User: The target is a DUF481 domain-containing protein from Acidobacteriota.

Target sequence: MPRTALPLLLVSLSLAAAEPPAQPWTDKASLSMVSLSGNAQGQTLGLSNEFKYTGPVSSFAFNAGAVRVSTTTIAYSAVGTSPTQYDVKETRTTVTTAESYLANGRYDHTIDTAFFAFGALGWDRNVPSGISSRTVTSAGMGYAWVKTEALRFRTDLGGGYTRIKPVFETPGFQDSFGTWNLTVDFARKAGAAGLVTSNLEVSTSMKDTSAYLAVWKNAFTTNLGKRLALKVGYDCTYNNAPAYLAVDILQAGAVPPVVLGKAPVRLRKLDTVLTTSLVISL

Starting binder: SLVFEIEDDDDDFKLKLKLDGKKRTLNFKDGDNDVTLTNEYTDDGTTYHTITYKDFTIKFTHR

Structure prediction before any mutation:
Amino acid sequence: MPRTALPLLLVSLSLAAAEPPAQPWTDKASLSMVSLSGNAQGQTLGLSNEFKYTGPVSSFAFNAGAVRVSTTTIAYSAVGTSPTQYDVKETRTTVTTAESYLANGRYDHTIDTAFFAFGALGWDRNVPSGISSRTVTSAGMGYAWVKTEALRFRTDLGGGYTRIKPVFETPGFQDSFGTWNLTVDFARKAGAAGLVTSNLEVSTSMKDTSAYLAVWKNAFTTNLGKRLALKVGYDCTYNNAPAYLAVDILQAGAVPPVVLGKAPVRLRKLDTVLTTSLVISL
Amino acid sequence: SLVFEIEDDDDDFKLKLKLDGKKRTLNFKDGDNDVTLTNEYTDDGTTYHTITYKDFTIKFTHR
Repeated sequence: MPRTALPLLLVSLSLAAAEPPAQPWTDKASLSMVSLSGNAQGQTLGLSNEFKYTGPVSSFAFNAGAVRVSTTTIAYSAVGTSPTQYDVKETRTTVTTAESYLANGRYDHTIDTAFFAFGALGWDRNVPSGISSRTVTSAGMGYAWVKTEALRFRTDLGGGYTRIKPVFETPGFQDSFGTWNLTVDFARKAGAAGLVTSNLEVSTSMKDTSAYLAVWKNAFTTNLGKRLALKVGYDCTYNNAPAYLAVDILQAGAVPPVVLGKAPVRLRKLDTVLTTSLVISL
Repeated sequence: SLVFEIEDDDDDFKLKLKLDGKKRTLNFKDGDNDVTLTNEYTDDGTTYHTITYKDFTIKFTHR
């Protein structure tokens, strides 16, 4: 059985079944079916890699991923008779959007049995959400409330710095700011083959604490063999202060089009992503 | 539509990715592990995810 296609991989799986010593690291590649809802709607494919090292005092995690997106985007139009009398309509416009990418690294250092320090660096490009480039750094302290083989529950608190290059420049956009950050992290084994994970990150701008962003990532993973797993993920991103668009107000019935003014239109607060993935341990 | 496929019948291995308009299918087979992931986007904005593992099928909807 372990001698089928991909002989190198199958030989490795056979050796793992003979109970070799556990490695301090894992490396997983995923191919994913992805759907988007919120400010963008659509389907796409994802490819990602996750590397983790766990030592007795130090741990390191690196994630990289790419998603090619062809989406239906919410478009706004305004038609009226004056700058103060108009109607705004939402329509769905199918567009080919740019690719989305991410890369993140995190380092944790154990201080004692429960306290730890961490540092993190991330970058992403997410054109459907209006981000051409975002760099995030953070550091802080955390506490492991539960740290067993079957259950992990921990929280951390820190400060960070964010720099954003938006896809479309808007007046008054803050392209760099300090942040306060809170993370709640949960993982639980579910039976012999399953894993439930949930991670909530909340960040807020030090310049405006009502401008907070909550990212809640949930997944269930089940092993199908030594090196193959299925994963279902559901991610929610809630932005309490989404950007406003300035939409031209067009005079009803005018040909050629006549612009009467600008209508402020607020982007949606909630974006969700559903993912089904094939995960391969390398 | 586009099809990308790697197959080795002697080792009972297959990886196939099919892109067919609003429907995407990933098929992976390695011995007894036979997994299909399907993602289909509809005109009303709903996406259907289907996971088939051996004889079991699970469906999710997302809107």

Advisor: All structures and outcomes here come from computation, and no affinity is measured.

User: On binder strands 2 and 4, Phe13 touches target Ala5, and Leu37 rests on target Met33 and Ser277. Does F13H/L37K weaken binding?

Advisor: Yes, predicted binding is far weaker, so the starting binder remains the working design. The variant has no reliable docked position. Lysine's charge may be unwelcome beside target Met33, though the histidine could share the blame.

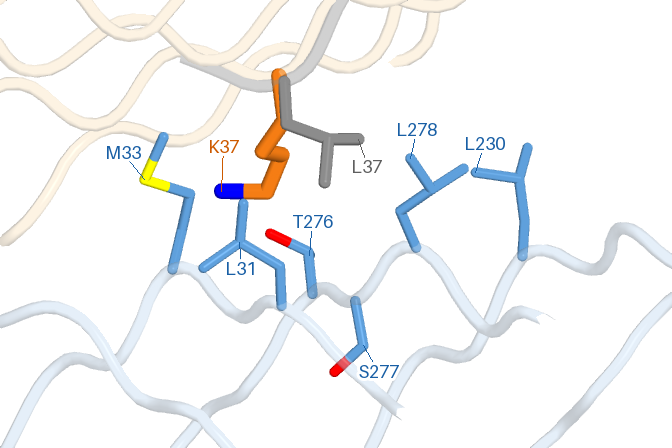
L37K near target Met33 and Ser277, overlaid on the earlier pose, with the old side chain gray, the new one orange and target residues blue. Dashes in these pictures mark polar contacts in a single prediction; the discussion ignores those that don't recur across predictions.

User: Binder Leu19 grazes target Leu45, and binder Tyr53 lies against target Leu224. Should I expect L19W/Y53K to leave binding intact?

Advisor: Expect a change for the worse. Trp19 packs against target Leu45 and Lys53 still reaches target Leu224, but hydrogen bonds to target Gln43 and Val34 disappear. The bulky tryptophan may displace its neighbours, or lysine may cover leucine poorly. Neither is kept.

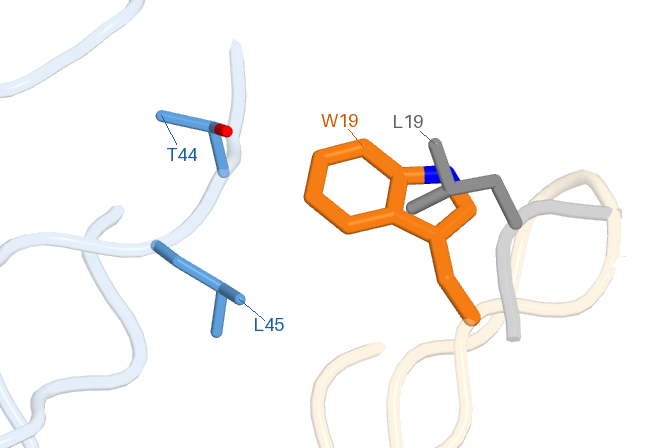
L19W beside target Thr44 and Leu45.

User: Binder Leu2 has no lasting target contact, while Phe28, on strand 3, meets target Leu228 and Leu278. Is complex formation favoured by L2E/F28L?

Advisor: Favoured, in the prediction, and this becomes the working design. Glu2 makes no steady contact, and Leu28 retains both leucines. Binder Leu15 now reaches target Leu31, and binder Asn33 bonds to the backbone of target Leu224. A smaller hydrophobic side chain may let nearby strands settle closer, although its effect is not isolated.

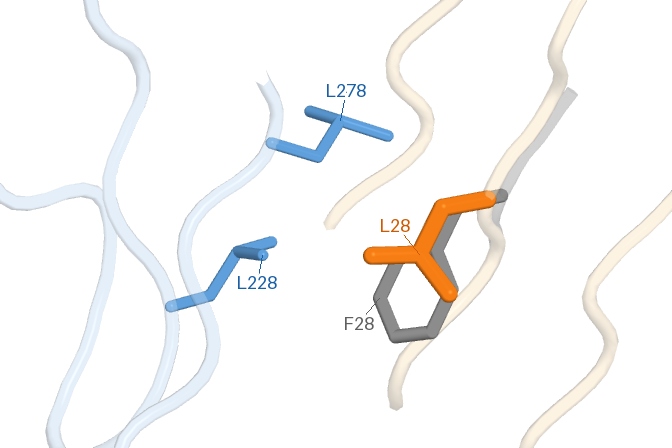
F28L with target Leu228 and Leu278.

User: Binder Leu28 sits on those leucines, and binder Glu40 brushes target Gln43. Does L28Q/E40D improve recognition?

Advisor: No, predicted recognition worsens, and both are dropped. Gln28 touches the same leucines and Asp40 remains peripheral, while binder Asn33 stops packing on target Leu224. The likely cost is a polar amide on a greasy patch.

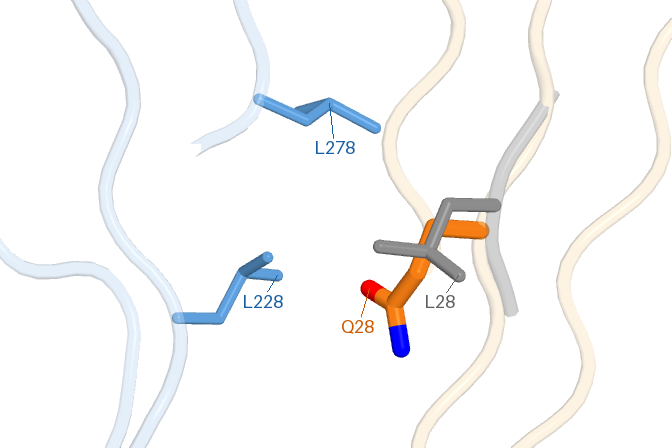
L28Q with target Leu228 and Leu278.

User: Binder Phe13 now skims target Arg227, and binder Leu37 covers target Thr276, Ser277 and Leu278. Is the F13Y/L37Q variant a stronger binder?

Advisor: No, it is predicted to be much weaker and is set aside. Tyr13 makes only glancing contacts. Gln37 hydrogen-bonds to target Thr276, but binder His49 loses its bond to target Ser35. Position 37 probably needs hydrophobic character, though both polar replacements come with a change at 13.

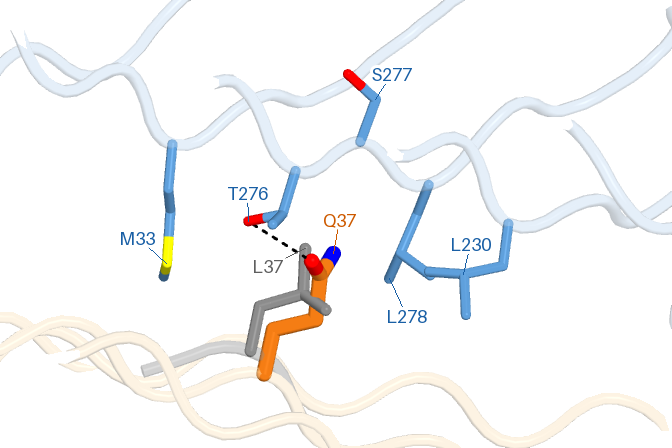
L37Q among target Thr276, Ser277 and Leu278.

User: Binder Tyr41 lies along target Gln41 to Gln43, bonding to Gln41 and Thr72. On strand 5, binder His49 bonds to target Ser35 and packs against Val34, Leu274 and Thr276. Does Y41R/H49N weaken binding?

Advisor: Yes, modelled binding is weaker, so the working design stands. Arg41 loses target Thr72 but makes a backbone bond to target Gln43. Asn49 scarcely reaches target Leu274, suggesting that it cannot replace a ring that both packs and hydrogen-bonds.

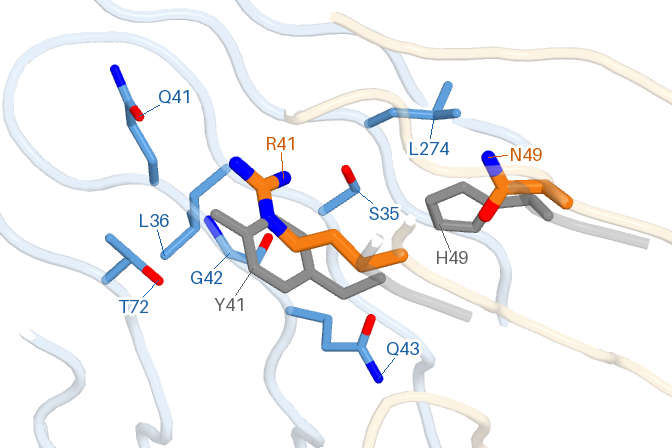
Y41R/H49N near target Ser35, Gln43, Thr72 and Leu274.

User: Binder Asn39, on strand 4, touches target Met33 and Gln43 and bonds to the Val34 backbone. Tyr41 sits as before. Should I expect N39M/Y41R to change binding?

Advisor: Yes, a change for the better is predicted, and both join the working design. Met39 trades the hydrogen bond for packing on target Val34, while Arg41 touches target Gly42 and bonds to Gln43. Flexible methionine plausibly fits this partly nonpolar surface. Since Y41R appears in both variants, H49N is the likelier cause of the previous loss.

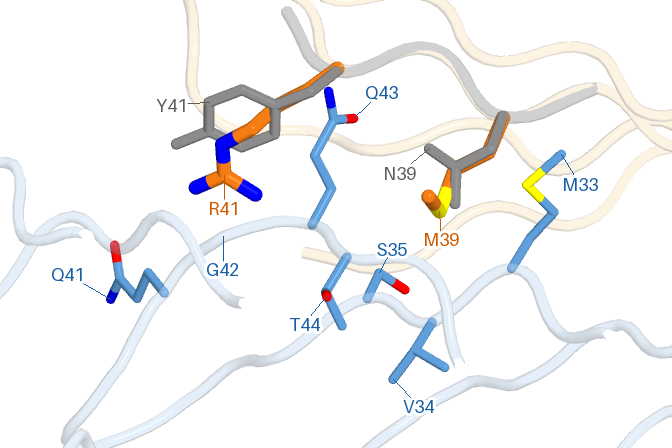
N39M/Y41R near target Met33, Val34 and Gln43, with the old binder overlaid on the new pose.

User: Binder Ile6 has no stable target contact, and binder Asp30 forms a salt bridge with target Arg227. Is complex formation favoured or disfavoured by I6R/D30E?

Advisor: Neither, as computed, and the pair is not adopted. Arg6 finds no partner, and Glu30 only grazes target Arg227 and Leu228. That salt bridge seems dispensable here.

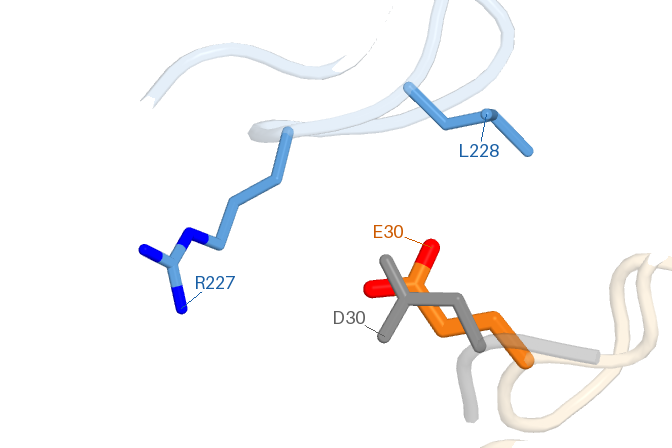
D30E beside target Arg227 and Leu228.

User: Binder Leu17 touches target Leu45, Asp30 pairs with target Arg227, and Leu37 covers target Thr276 to Leu278. Does L17Y/D30E/L37F improve recognition?

Advisor: No, predicted recognition is about the same, so nothing carries forward. Tyr17 keeps target Leu45, Glu30 holds the salt bridge this time, and Phe37 adds target Met33 and Leu230. A larger hydrophobe apparently fits at 37, though contacts lost elsewhere may offset any gain.

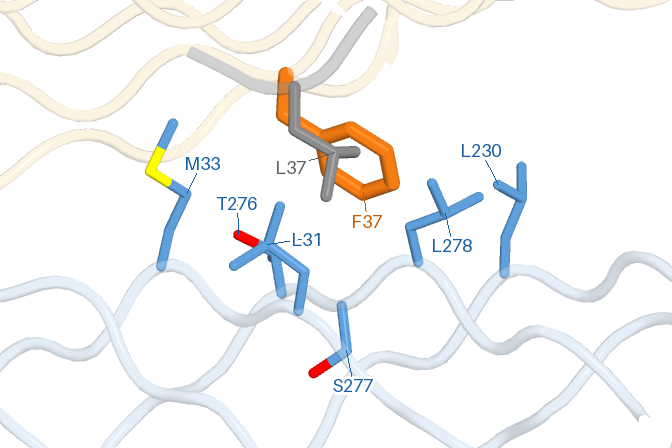
L37F with target Met33, Leu230 and Thr276 to Leu278.

User: Binder Leu28 meets target Leu228 and Leu278, binder Asn33 touches target Leu228 and bonds to Leu224, and binder Thr61 brushes target Leu274. Is L28V/N33I/T61S a stronger binder?

Advisor: Yes, it is predicted to be stronger and becomes the working design. Val28 keeps both leucines, Ile33 packs on target Leu224 without the bond, and Ser61 stays marginal. Binder Asp11 gains a salt bridge to target Arg227. Valine and isoleucine suit strands and leucine-rich surfaces, which may help, but no substitution earns the credit alone.

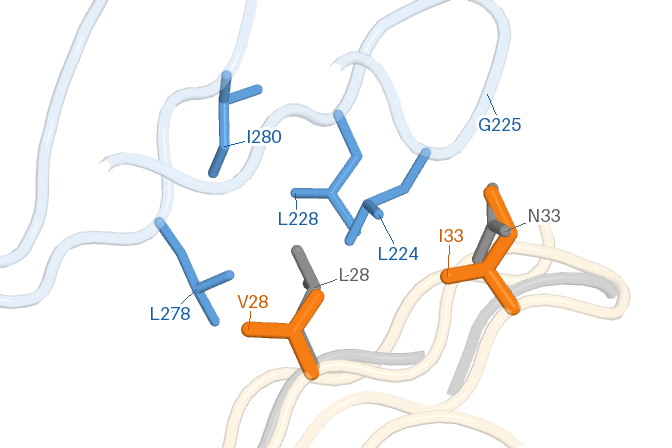
L28V/N33I against target Leu224, Leu228 and Leu278.

User: Binder Ile33 rests on target Leu224, and binder Met39 on target Met33, Val34 and Gln43. Does I33Y/M39F weaken binding?

Advisor: Yes, by a wide margin in the prediction, and both are discarded. Tyr33 adds target Gly225, while Phe39 leaves target Val34 for Thr44 and Leu45. Despite the added contacts, one or both rigid rings may be too bulky.

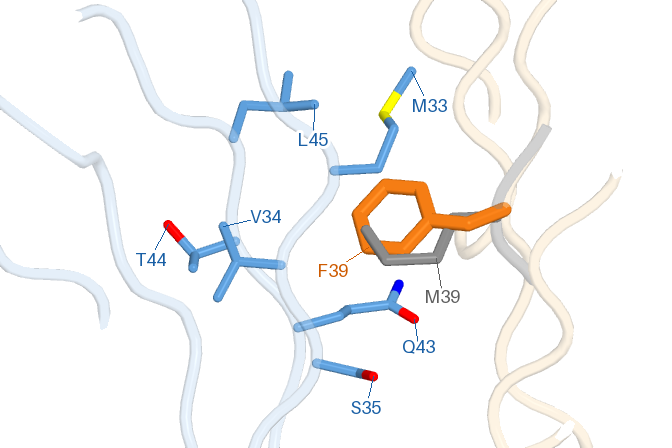
M39F among target Met33, Val34, Thr44 and Leu45.

User: Binder Phe13 now touches target Ile280, Arg24 lies across target Met33 and Leu45, and Arg41 meets target Gly42. Should I expect F13I/R24K/R41T to leave binding intact?

Advisor: Expect it to stay intact, with no change of working design. Ile13 shifts to target Arg227, Lys24 preserves arginine's packing, and both Lys24 and Thr41 bond to target Gln43. Lysine's long carbon chain probably substitutes for arginine's, and positions 13 and 41 appear accommodating.

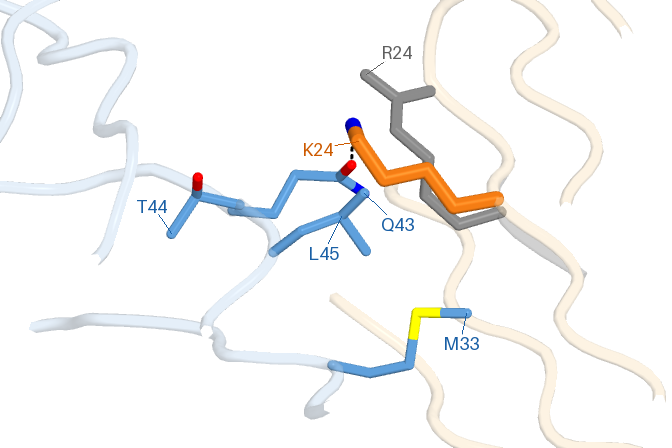
R24K with target Met33, Gln43 and Leu45.

User: Binder Lys22, in a loop, bonds through its backbone to target Gln43, and Met39 packs on target Met33, Val34 and Gln43. Is complex formation favoured by K22V/M39Q?

Advisor: Predicted formation is essentially unaffected, and neither is retained. Val22 keeps the backbone bond, which needs no particular side chain. Gln39 bonds to target Val34 and Gln43, perhaps making up for methionine's packing with a similarly slender shape.

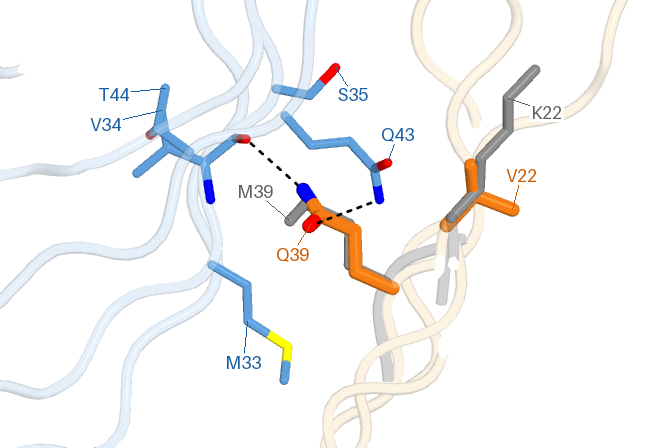
K22V/M39Q near target Met33, Val34 and Gln43.

User: Binder Leu15 skims target Leu31, Arg24 spans target Met33 and Leu45, and Arg63 makes a backbone bond to target Ser37. Does L15H/R24T/R63Q improve recognition?

Advisor: No, modelled recognition worsens sharply, so the working design stays. His15 contacts target Leu10, Gln63 keeps the bond, and Thr24 loses target Leu45. Binder Asp11 also loses its salt bridge. Threonine may be too short, or histidine too polar, but the causes cannot be separated.

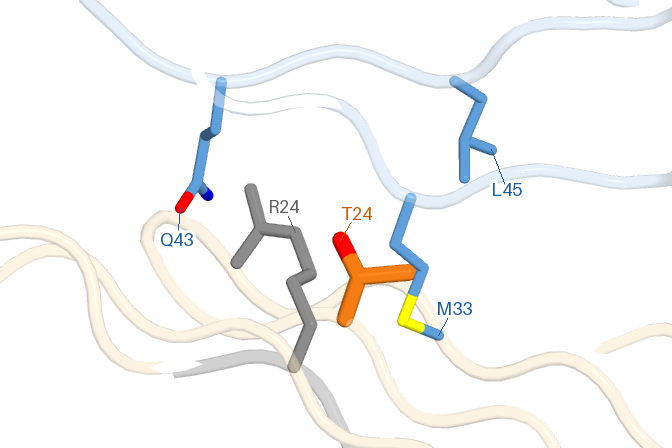
R24T with target Met33, Gln43 and Leu45.

User: Binder Leu19 grazes target Leu45, loop residue Gly21 grazes target Gln43, and Ile33 packs on target Leu224. Is L19M/G21L/I33V a stronger binder?

Advisor: No, it is computed to be weaker and is not kept. Met19 and Val33 keep their predecessors' contacts. Leu21 reaches target Leu45, while binder Leu17 loses it and binder Lys22 loses its backbone bond. Replacing glycine may distort the loop.

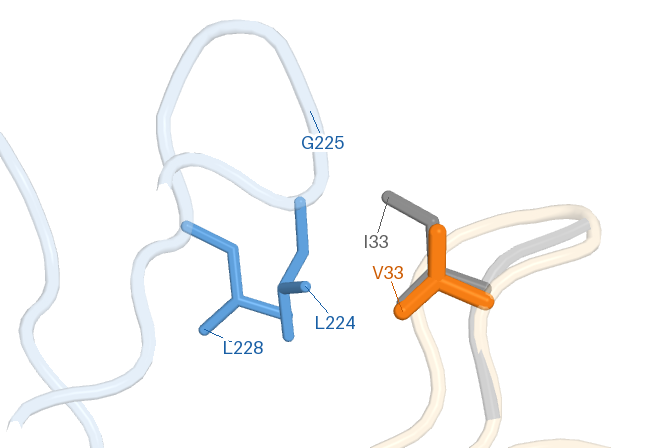
I33V near target Leu224, Gly225 and Leu228.

User: Which design is best overall?

Advisor: The one carrying L2E/F28V/N33I/N39M/Y41R/T61S, which has a confidently modelled interface and is predicted to bind far better than the start.

Final sequence: SEVFEIEDDDDDFKLKLKLDGKKRTLNVKDGDIDVTLTMERTDDGTTYHTITYKDFTIKFSHR

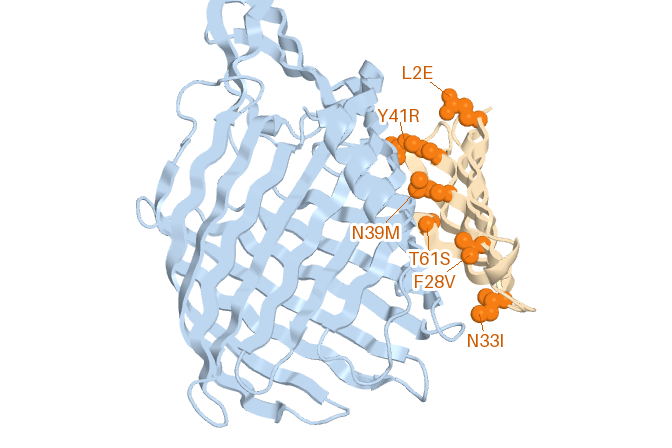
The final complex, with the target pale blue, the binder pale orange and side chains that differ from the start as orange spheres.

User: What does this target want from a binder?

Advisor: The predictions favour modestly sized hydrophobes over target Leu224, Leu228 and Leu278: valine or leucine at binder position 28, isoleucine at 33, and leucine at 37, where phenylalanine also fits. Near target Met33, they favour slender methionine or glutamine at 39 and long arginine or lysine at 24.

Binder His49 and His62 both pack and hydrogen-bond around target Ser35, although His62 is never varied. Binder Asp11 and Asp30 complement target Arg227, though the Asp30 bridge seems optional.

The predictions discourage polar residues at binder positions 28 and 37, shortening 24 or 49, large rings at 19, 33 or 39, and replacing Gly21. Each warning is an inference from substitutions made in combination.